# Shaping a nanobody against a DUF433 domain

A phenylalanine sits at the end of a helix, between a glutamine and a glutamate, offering a flat, nonpolar ring amid polar neighbours. It belongs to our target, a DUF433 domain-containing protein from Acidobacteriota.

Target sequence: MQVRGKNSVRGDSMVNMETIDWSECPLVEVKPGVQSGSPVLRGTRMPVNAIVDNFDYGLSAAEIAEQFEIAPEQVKAILTYAKSHRLAHPAR

Starting nanobody (VHH): QVQLVESGGGLVQAEGSLRLSCLVSGDVGRILTWGWYRQAPGKQREFVARINIYQPPKYADSVRGRFTISKDNSKKTLYLQMGSLQPEDTAVYYCRLRSRREYWGQGTQVTVSS

Structure prediction before any mutation:
């Protein structure tokens, strides 16, 4: 939908999104041509931010694992990493 | 309030084809995965096929190459094109939809005669 004509600083663009720095997560990789270079779960095409988004949407780790056919321990590890790094934004 | 209604089942000769449909009505929210499952008499329900936006379609080995899953988002409809049907494909076929919750249809009978 492209009818958003607001001068919002936070809600308008990708610039002001809360993001997680996945660079230190051993379960994550970035591969050329996979998900436009977005971080994915290693050895898969599954965007790791989709795991976090579905958890925030209300699915449990077990439900996410079943939903996307991911080992439950990998889902838990991604969610644990995200929880400890969600505020890796410059606020230290 | 949410309803999944399967249709397109019936009696068909071996080597024949059927196309199943599953119409979703009501507000299900964001649909994450669409799937088909089946249950033959006296057996446990088994996976047939699923599709979602992150992963390519997946099929049970027993139907790979013969069945094709697809969806039409504008019609909120899931399809299963079944070809080269065999008597072993006889079952009640269930539509499954995963959003925040899991939803199941009531099933449609497929019977493949020799």
């Amino acid at each position: 939908m492209q009818v958003r004509g607001k001068n919002s600083v936070r809600g308008d663009s990708m610039v002001n999104m809360e993001t997680i720095d996945w660079s230190e997560c051993p379960l994550v990789e970035v591969k050329p041509g996979v998900q436009s270079g977005s971080p994915v779960l290693r050895g898969t095409r599954m965007p790791v931010n989709a795991i976090v988004d579905n958890f925030d949407y209300g699915l449990s780790a077990a439900e996410i694992a079943e939903q996307f056919e991911i080992a439950p321990e990998q889902v838990k590890a991604i969610l644990t990493y995200a929880k400890s790094h969600r505020l890796a934004h410059p606020a230290r | 309030q949410v309803q999944l209604v399967e249709s397109g089942g019936g009696l068909v000769q071996a080597e024949g084809s059927l196309r199943l449909s599953c119409l979703v009505s009501g507000d299900v929210g964001r649909i994450l995965t669409w799937g088909w499952y089946r249950q033959a008499p006296g057996k446990q329900r088994e996976f047939v096929a699923r599709i979602n936006i992150y992963q390519p379609p997946k099929y049970a080995d027993s139907v790979r190459g013969r069945f094709t899953i697809s969806k039409d988002n504008s019609k909120k409809t899931l399809y299963l094109q079944m070809g080269s049907l065999q008597p072993e494909d006889t079952a009640v076929y269930y539509c499954r939809l995963r959003s925040r919750r899991e939803y199941w249809g009531q099933g449609t009978q497929v019977t493949v005669s020799s």

Every structure and outcome here comes from a structural model: plausible, but computed and never measured. Numbering runs sequentially along each chain, not by an antibody scheme.

That phenylalanine is the target's F68, flanked by Q67 and E69. The site also takes in helical A50, N54 and Y57, and loop residues M46, P47 and L59. Each candidate edits the incumbent, the best nanobody so far, and is judged against it.

## Around the target's Y57 and L59

In the binder, R30 of CDR1 and R100 of CDR3 both lie against the target's Y57 and hydrogen-bond with it through backbone atoms. What does R30K + R100Q do?

Prediction: the candidate ranks worse. The model cannot place it reliably. Arginine's flat guanidinium group suits an aromatic neighbour, and lysine and glutamine may be poor substitutes, though either edit could be responsible.

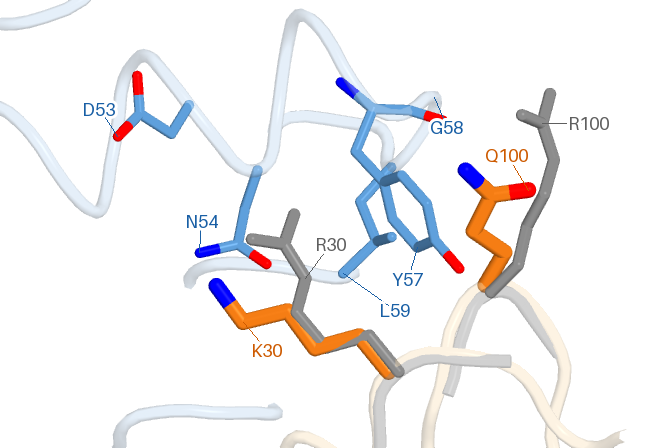
R30K + R100Q near the target's N54, Y57 and L59, overlaid on the earlier pose, with old side chains gray, new ones orange and target residues blue. Dashes in these pictures mark polar contacts in a single prediction; the discussion ignores those that don't recur across predictions.

The binder's L32, in CDR1, touches the target's N54 and L59, while its Y54, in CDR2, rests on M46, P47, A50 and F68. How does L32V + Y54F fare?

Prediction: the modelled interface deteriorates. No dependable pose emerges. Valine shortens the reach and phenylalanine drops a hydroxyl, and we cannot tell which loss matters.

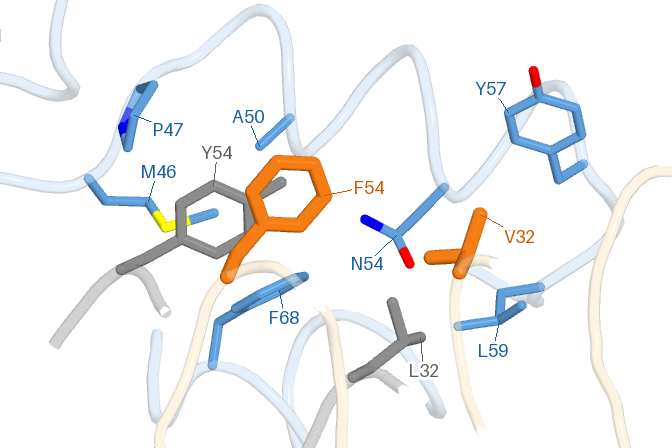
L32V + Y54F beside the target's M46, P47, A50, N54, L59 and F68.

## Around the target's Q67 and F68

N52, in the binder's CDR2, leans on the target's F68. What comes of N52H?

Prediction: it ranks worse. Its placement is uncertain, so no contacts explain the result. Histidine is bulkier than asparagine and might not fit these particular surroundings.

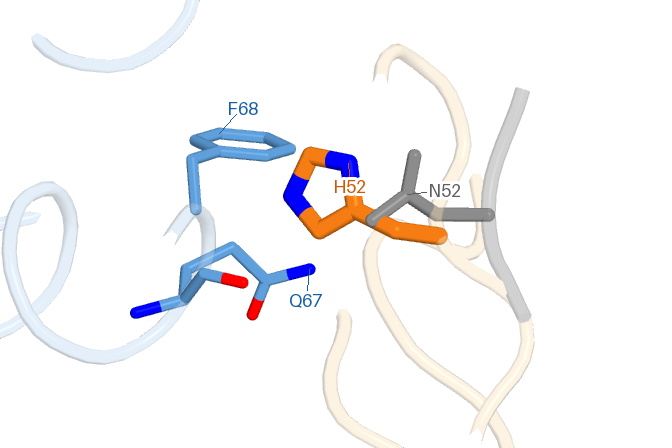
N52H by the target's Q67 and F68, overlaid on the earlier pose.

The binder's T33, in CDR1, hydrogen-bonds to the target's Q67. With N52 again starting on F68, what about T33S + N52H?

Prediction: the ranking is about level, and the incumbent stays. The pose shifts: H52 bonds to the target's Q67 backbone and touches F68 and E69, while S33 only grazes E69. The binder's Y54 gains R45 but loses A50, and other packing on L59 and F68 goes. Since N52H alone ranks worse, serine seems to help accommodate the histidine.

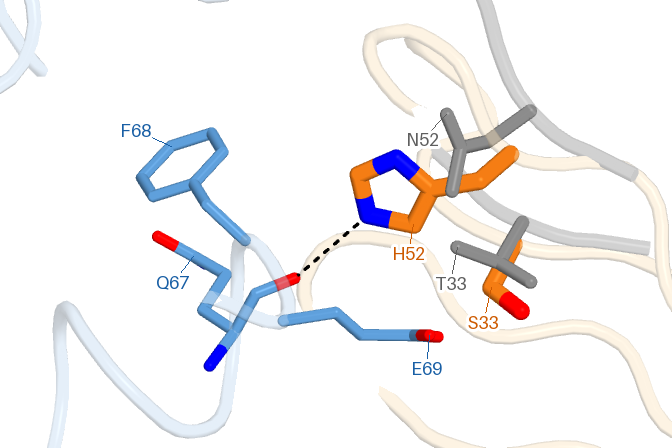
T33S + N52H by the target's Q67, F68 and E69, with the old binder overlaid on the new pose.

R98, in the binder's CDR3, forms a salt bridge with the target's E63 and lies along Q67. Where does R98W leave us?

Prediction: the modelled interaction is essentially unchanged, so the edit is not kept. W98 covers the target's L59, E63 and Q67, and the binder's R30 gains a hydrogen bond to N54. Broader packing plausibly offsets the lost charge pair.

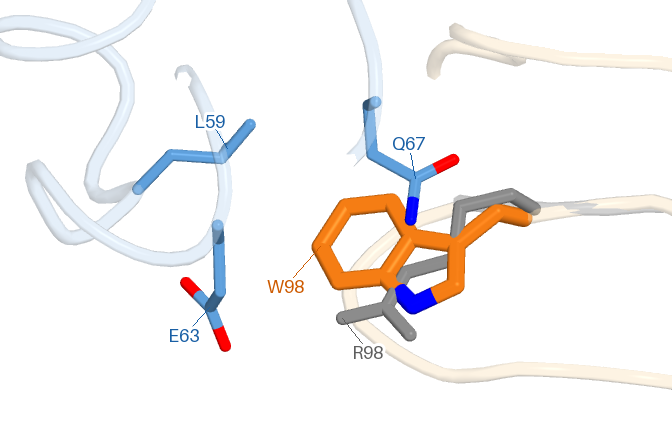
R98W by the target's L59, E63 and Q67, with the old binder overlaid on the new pose.

The binder's R96, in CDR3, pairs with the target's E66, and its N52 still meets F68. What follows from N52L + R96N?

Prediction: the candidate is expected to bind more weakly. It finds no convincing pose. Leucine's side chain cannot hydrogen-bond and asparagine cannot form a salt bridge, so both edits are suspects.

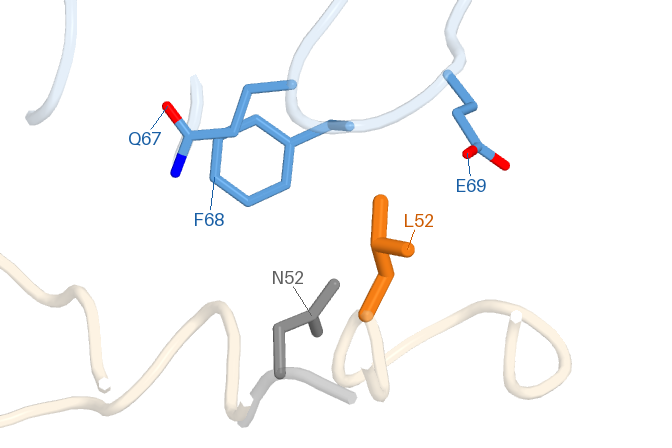
N52L near the target's Q67, F68 and E69.

## The target's M46, P47 and A50 patch

The binder's T33 bonds to the target's Q67, and its Y54 covers this nonpolar patch along with F68. What is the effect of T33P + Y54W?

Prediction: the modelled interface deteriorates. The docking becomes unreliable. Proline may distort CDR1, or tryptophan may be too large for the patch.

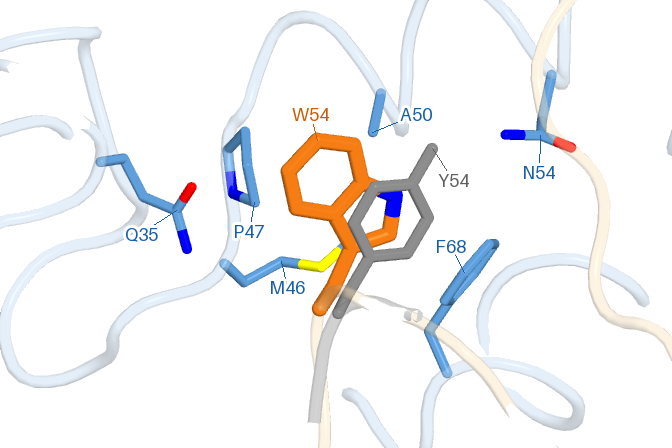
Y54W among the target's Q35, M46, P47, A50, N54 and F68.

And what of Y54D alone, in place of the same tyrosine on the target's M46, P47, A50 and F68?

Prediction: this ranks worse. No trustworthy pose remains. The likely cause is the loss of a ring that fits the patch, compounded by a charge that is costly to bury.

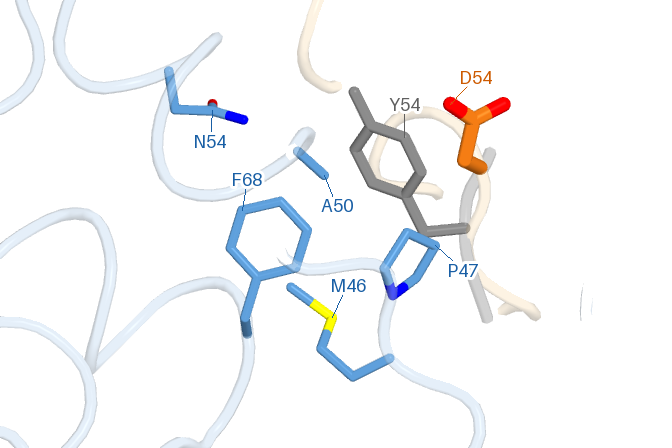
Y54D facing the target's M46, P47, A50, N54 and F68.

## From the target's L59 to E69

The binder's L32 touches the target's N54 and L59, and its R98 engages E63 and Q67. How does L32Y + R98W compare?

Prediction: the modelled interface improves, and this becomes the incumbent. Y32 packs against the target's F68, W98 lies on L59 and Q67, and the binder's R100 gains a hydrogen bond to N54. The binder's T33 loses its bond to Q67, and Q55 its packing on F68. Because R98W alone is neutral, Y32 appears to make the difference, at least alongside W98. Perhaps tyrosine reaches the target's ring while tryptophan takes over L59.

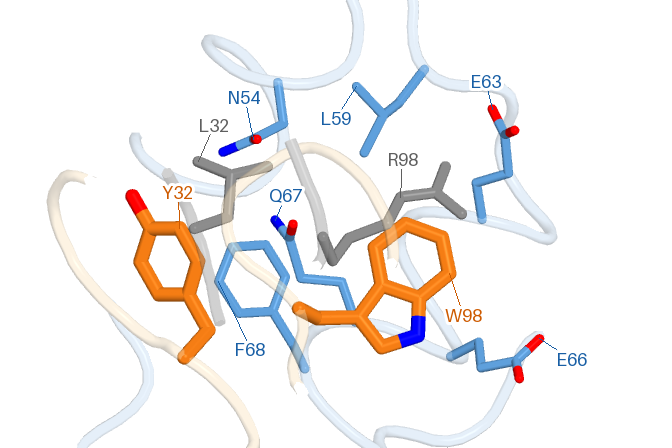
L32Y + R98W with the target's N54, L59, E63, Q67 and F68.

R50, in the binder's CDR2, makes a salt bridge with the target's E69. What happens with R50Y?

Prediction: the modelled interaction gets much weaker. The model no longer settles on a pose. Tyrosine is uncharged, which suggests that arginine's pairing with this glutamate is important.

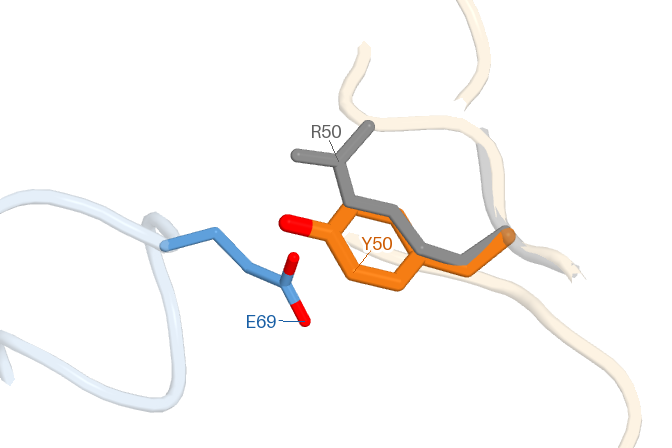
R50Y near the target's E69, overlaid on the earlier pose.

The binder's Q55, also in CDR2, hydrogen-bonds to the backbone of the target's F68. What does Q55M bring?

Prediction: it ranks far worse. The binding geometry is unresolved. Methionine is similar in length but lacks the amide, so the backbone bond is the probable loss.

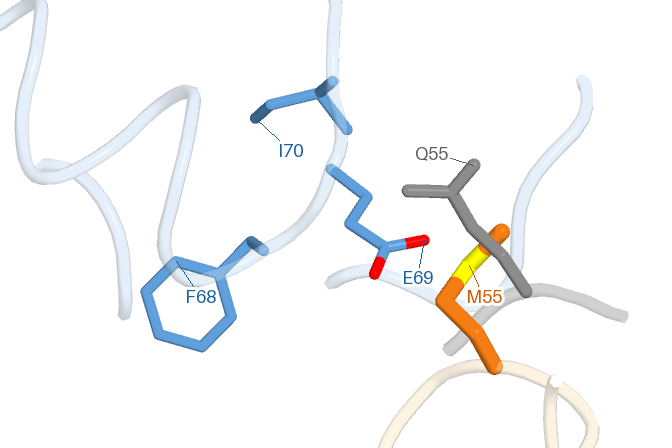
Q55M beside the target's F68, E69 and I70.

The binder's R50 pairs with the target's E69, while its R100 bonds to N54 and rests on Y57. What do you expect of R50K + R100K?

Prediction: the modelled interface deteriorates sharply. No reliable placement is found. Both charges survive, so at one position or both, arginine's shape and hydrogen bonding seem to matter too.

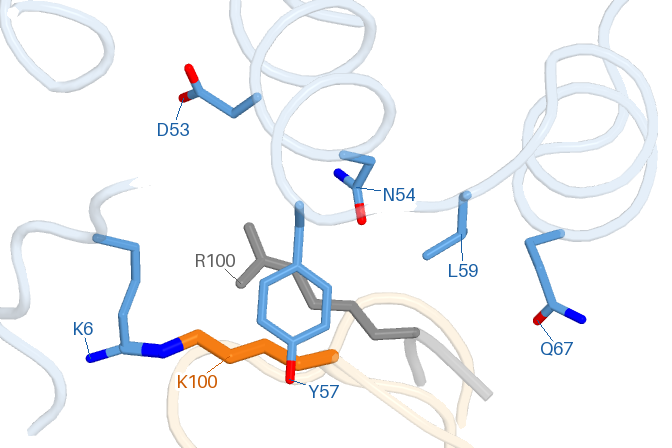
R100K near the target's D53, N54, Y57, L59 and Q67.

## The binder's CDR2 and CDR3

The binder's N52 now only brushes the target's Q67 and F68, and its R100 holds N54 and Y57. How does N52M + R100W turn out?

Prediction: much weaker binding is predicted. The pose is again doubtful. Tryptophan might stack on Y57 yet miss arginine's bond to N54, but the methionine could equally be at fault.

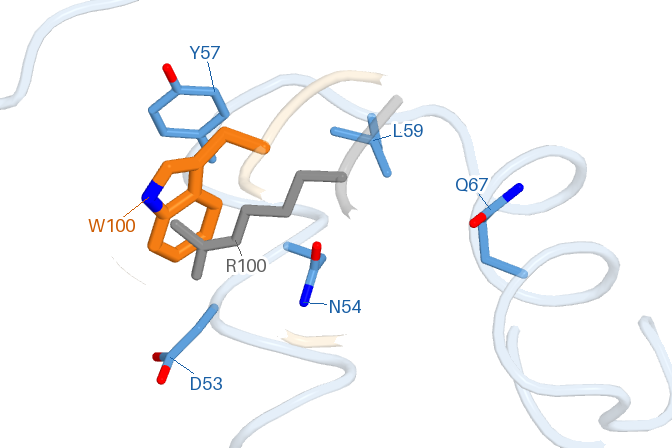
R100W by the target's D53, N54, Y57, L59 and Q67.

The binder's Y54 sits on the target's M46, P47 and F68, and its K58, in CDR2, scarcely reaches E69. What about Y54N + K58W?

Prediction: the candidate ranks far worse. It cannot be docked with confidence. Removing the ring from the nonpolar patch would fit the Y54D result, though the added tryptophan may contribute.

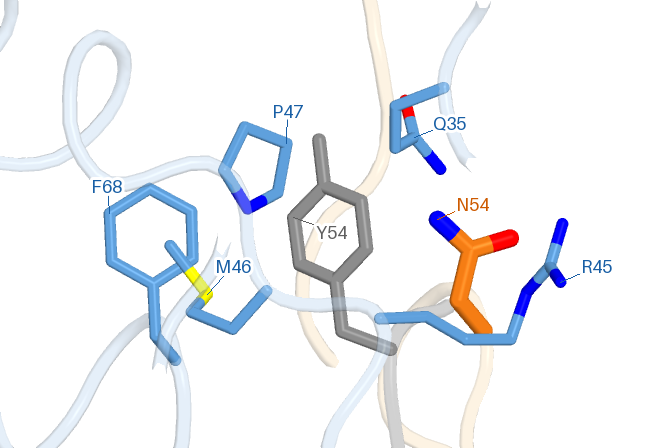
Y54N near the target's Q35, R45, M46, P47 and F68, overlaid on the earlier pose.

S99, in the binder's CDR3, has no lasting contact with the target. What does S99L do?

Prediction: the modelled interaction weakens greatly. No credible pose results, and the contacts offer no explanation. Leucine might disturb the loop that presents the binder's W98 and R100.

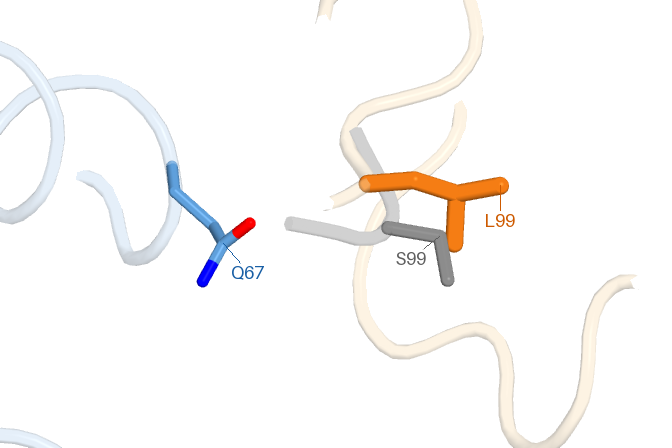
S99L near the target's Q67, overlaid on the earlier pose.

## The binder's CDR1 and the F68 face

V28, in the binder's CDR1, has no lasting contact with the target. What does V28T do?

Prediction: it ranks better and becomes the incumbent. T28 makes no steady contact either, although the binder's Y54 now also touches the target's Q35. Any benefit is presumably indirect, perhaps through the shape of CDR1.

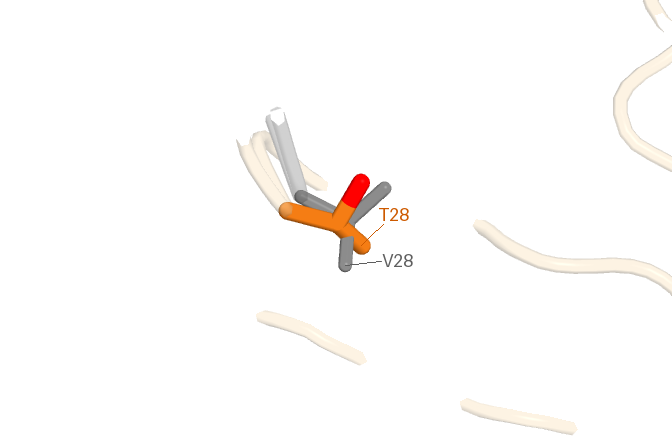
V28T, with the old binder overlaid on the new pose and no target residue close enough to draw.

The binder's N52 now bonds to the target's Q67 backbone and touches F68, while its W98 spans L59, Q67 and F68. How does N52F + W98Y fare?

Prediction: the modelled interface deteriorates severely. Its pose cannot be pinned down. Phenylalanine gives up a side-chain hydrogen bond and tyrosine covers less surface than tryptophan, and either could account for it.

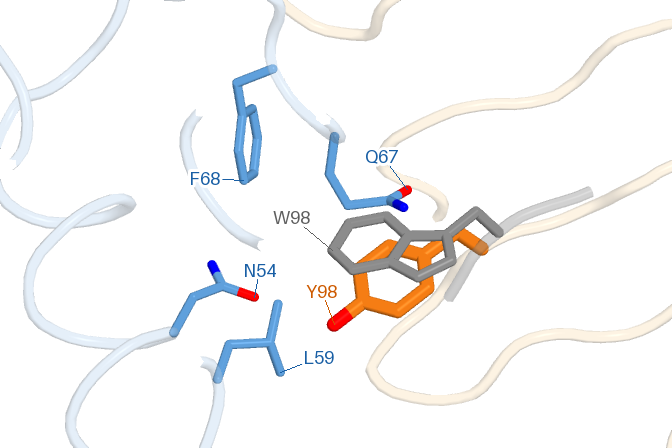
W98Y by the target's N54, L59, Q67 and F68.

The binder's T33 and N52 both bond to the target's Q67 backbone, with N52 also on F68. What does T33S + N52H do in this incumbent?

Prediction: the candidate is predicted to bind more tightly, and takes over as incumbent. H52 keeps the backbone bond and the F68 packing, S33 has no steady contact, and the binder's R50 loses packing on E69 but retains its salt bridge. These contacts do not explain the gain. Histidine offers both a ring and a hydrogen bond, and serine may give it room. The same pair was neutral earlier, so its value apparently depends on the intervening edits.

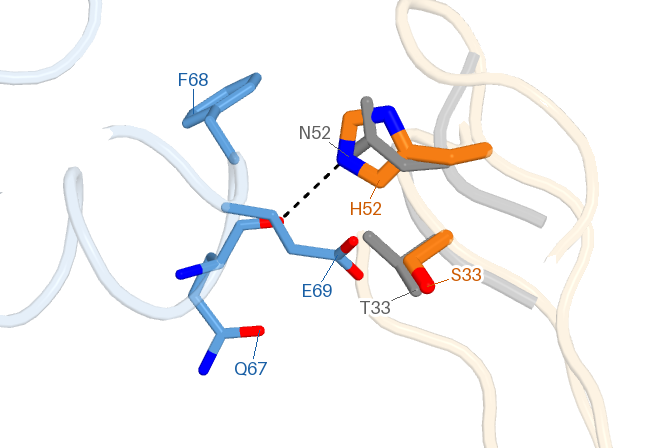
T33S + N52H against the target's Q67, F68 and E69.

## What the target wants

The best design carries V28T + L32Y + T33S + N52H + R98W. It ranks far better than the start, and its modelled interface is confident.

Final nanobody: QVQLVESGGGLVQAEGSLRLSCLVSGDTGRIYSWGWYRQAPGKQREFVARIHIYQPPKYADSVRGRFTISKDNSKKTLYLQMGSLQPEDTAVYYCRLWSRREYWGQGTQVTVSS

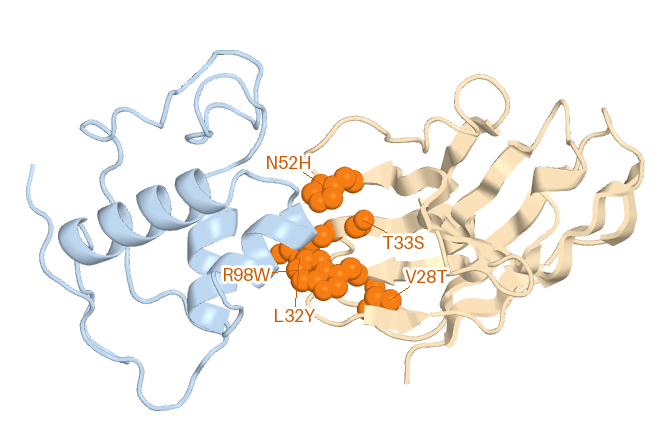
The final complex, with the target pale blue, the binder pale orange and side chains that differ from the start as orange spheres.

The predictions favor surrounding the target's F68 with the binder's rings: Y32, H52, Y54 and W98. Y54 also covers the target's Q35, M46, P47 and A50, while W98 extends over L59 and Q67. Histidine at binder position 52 is favored only with S33, and only in the later design.

Around those rings, the predictions favor specific polar partners from the binder: R50 for the target's E69, Q55 for the F68 and E69 backbone, R96 for Q67, and R100 for N54 and Y57.

They disfavor removing the charge at binder position 50, the amide at 55 or the tyrosine at 54. Candidates with nonpolar residues at 52, or with R100 replaced, also rank worse, though always alongside another edit. Even positions without steady contacts deserve care: the model favors threonine at 28 and strongly disfavors leucine at 99.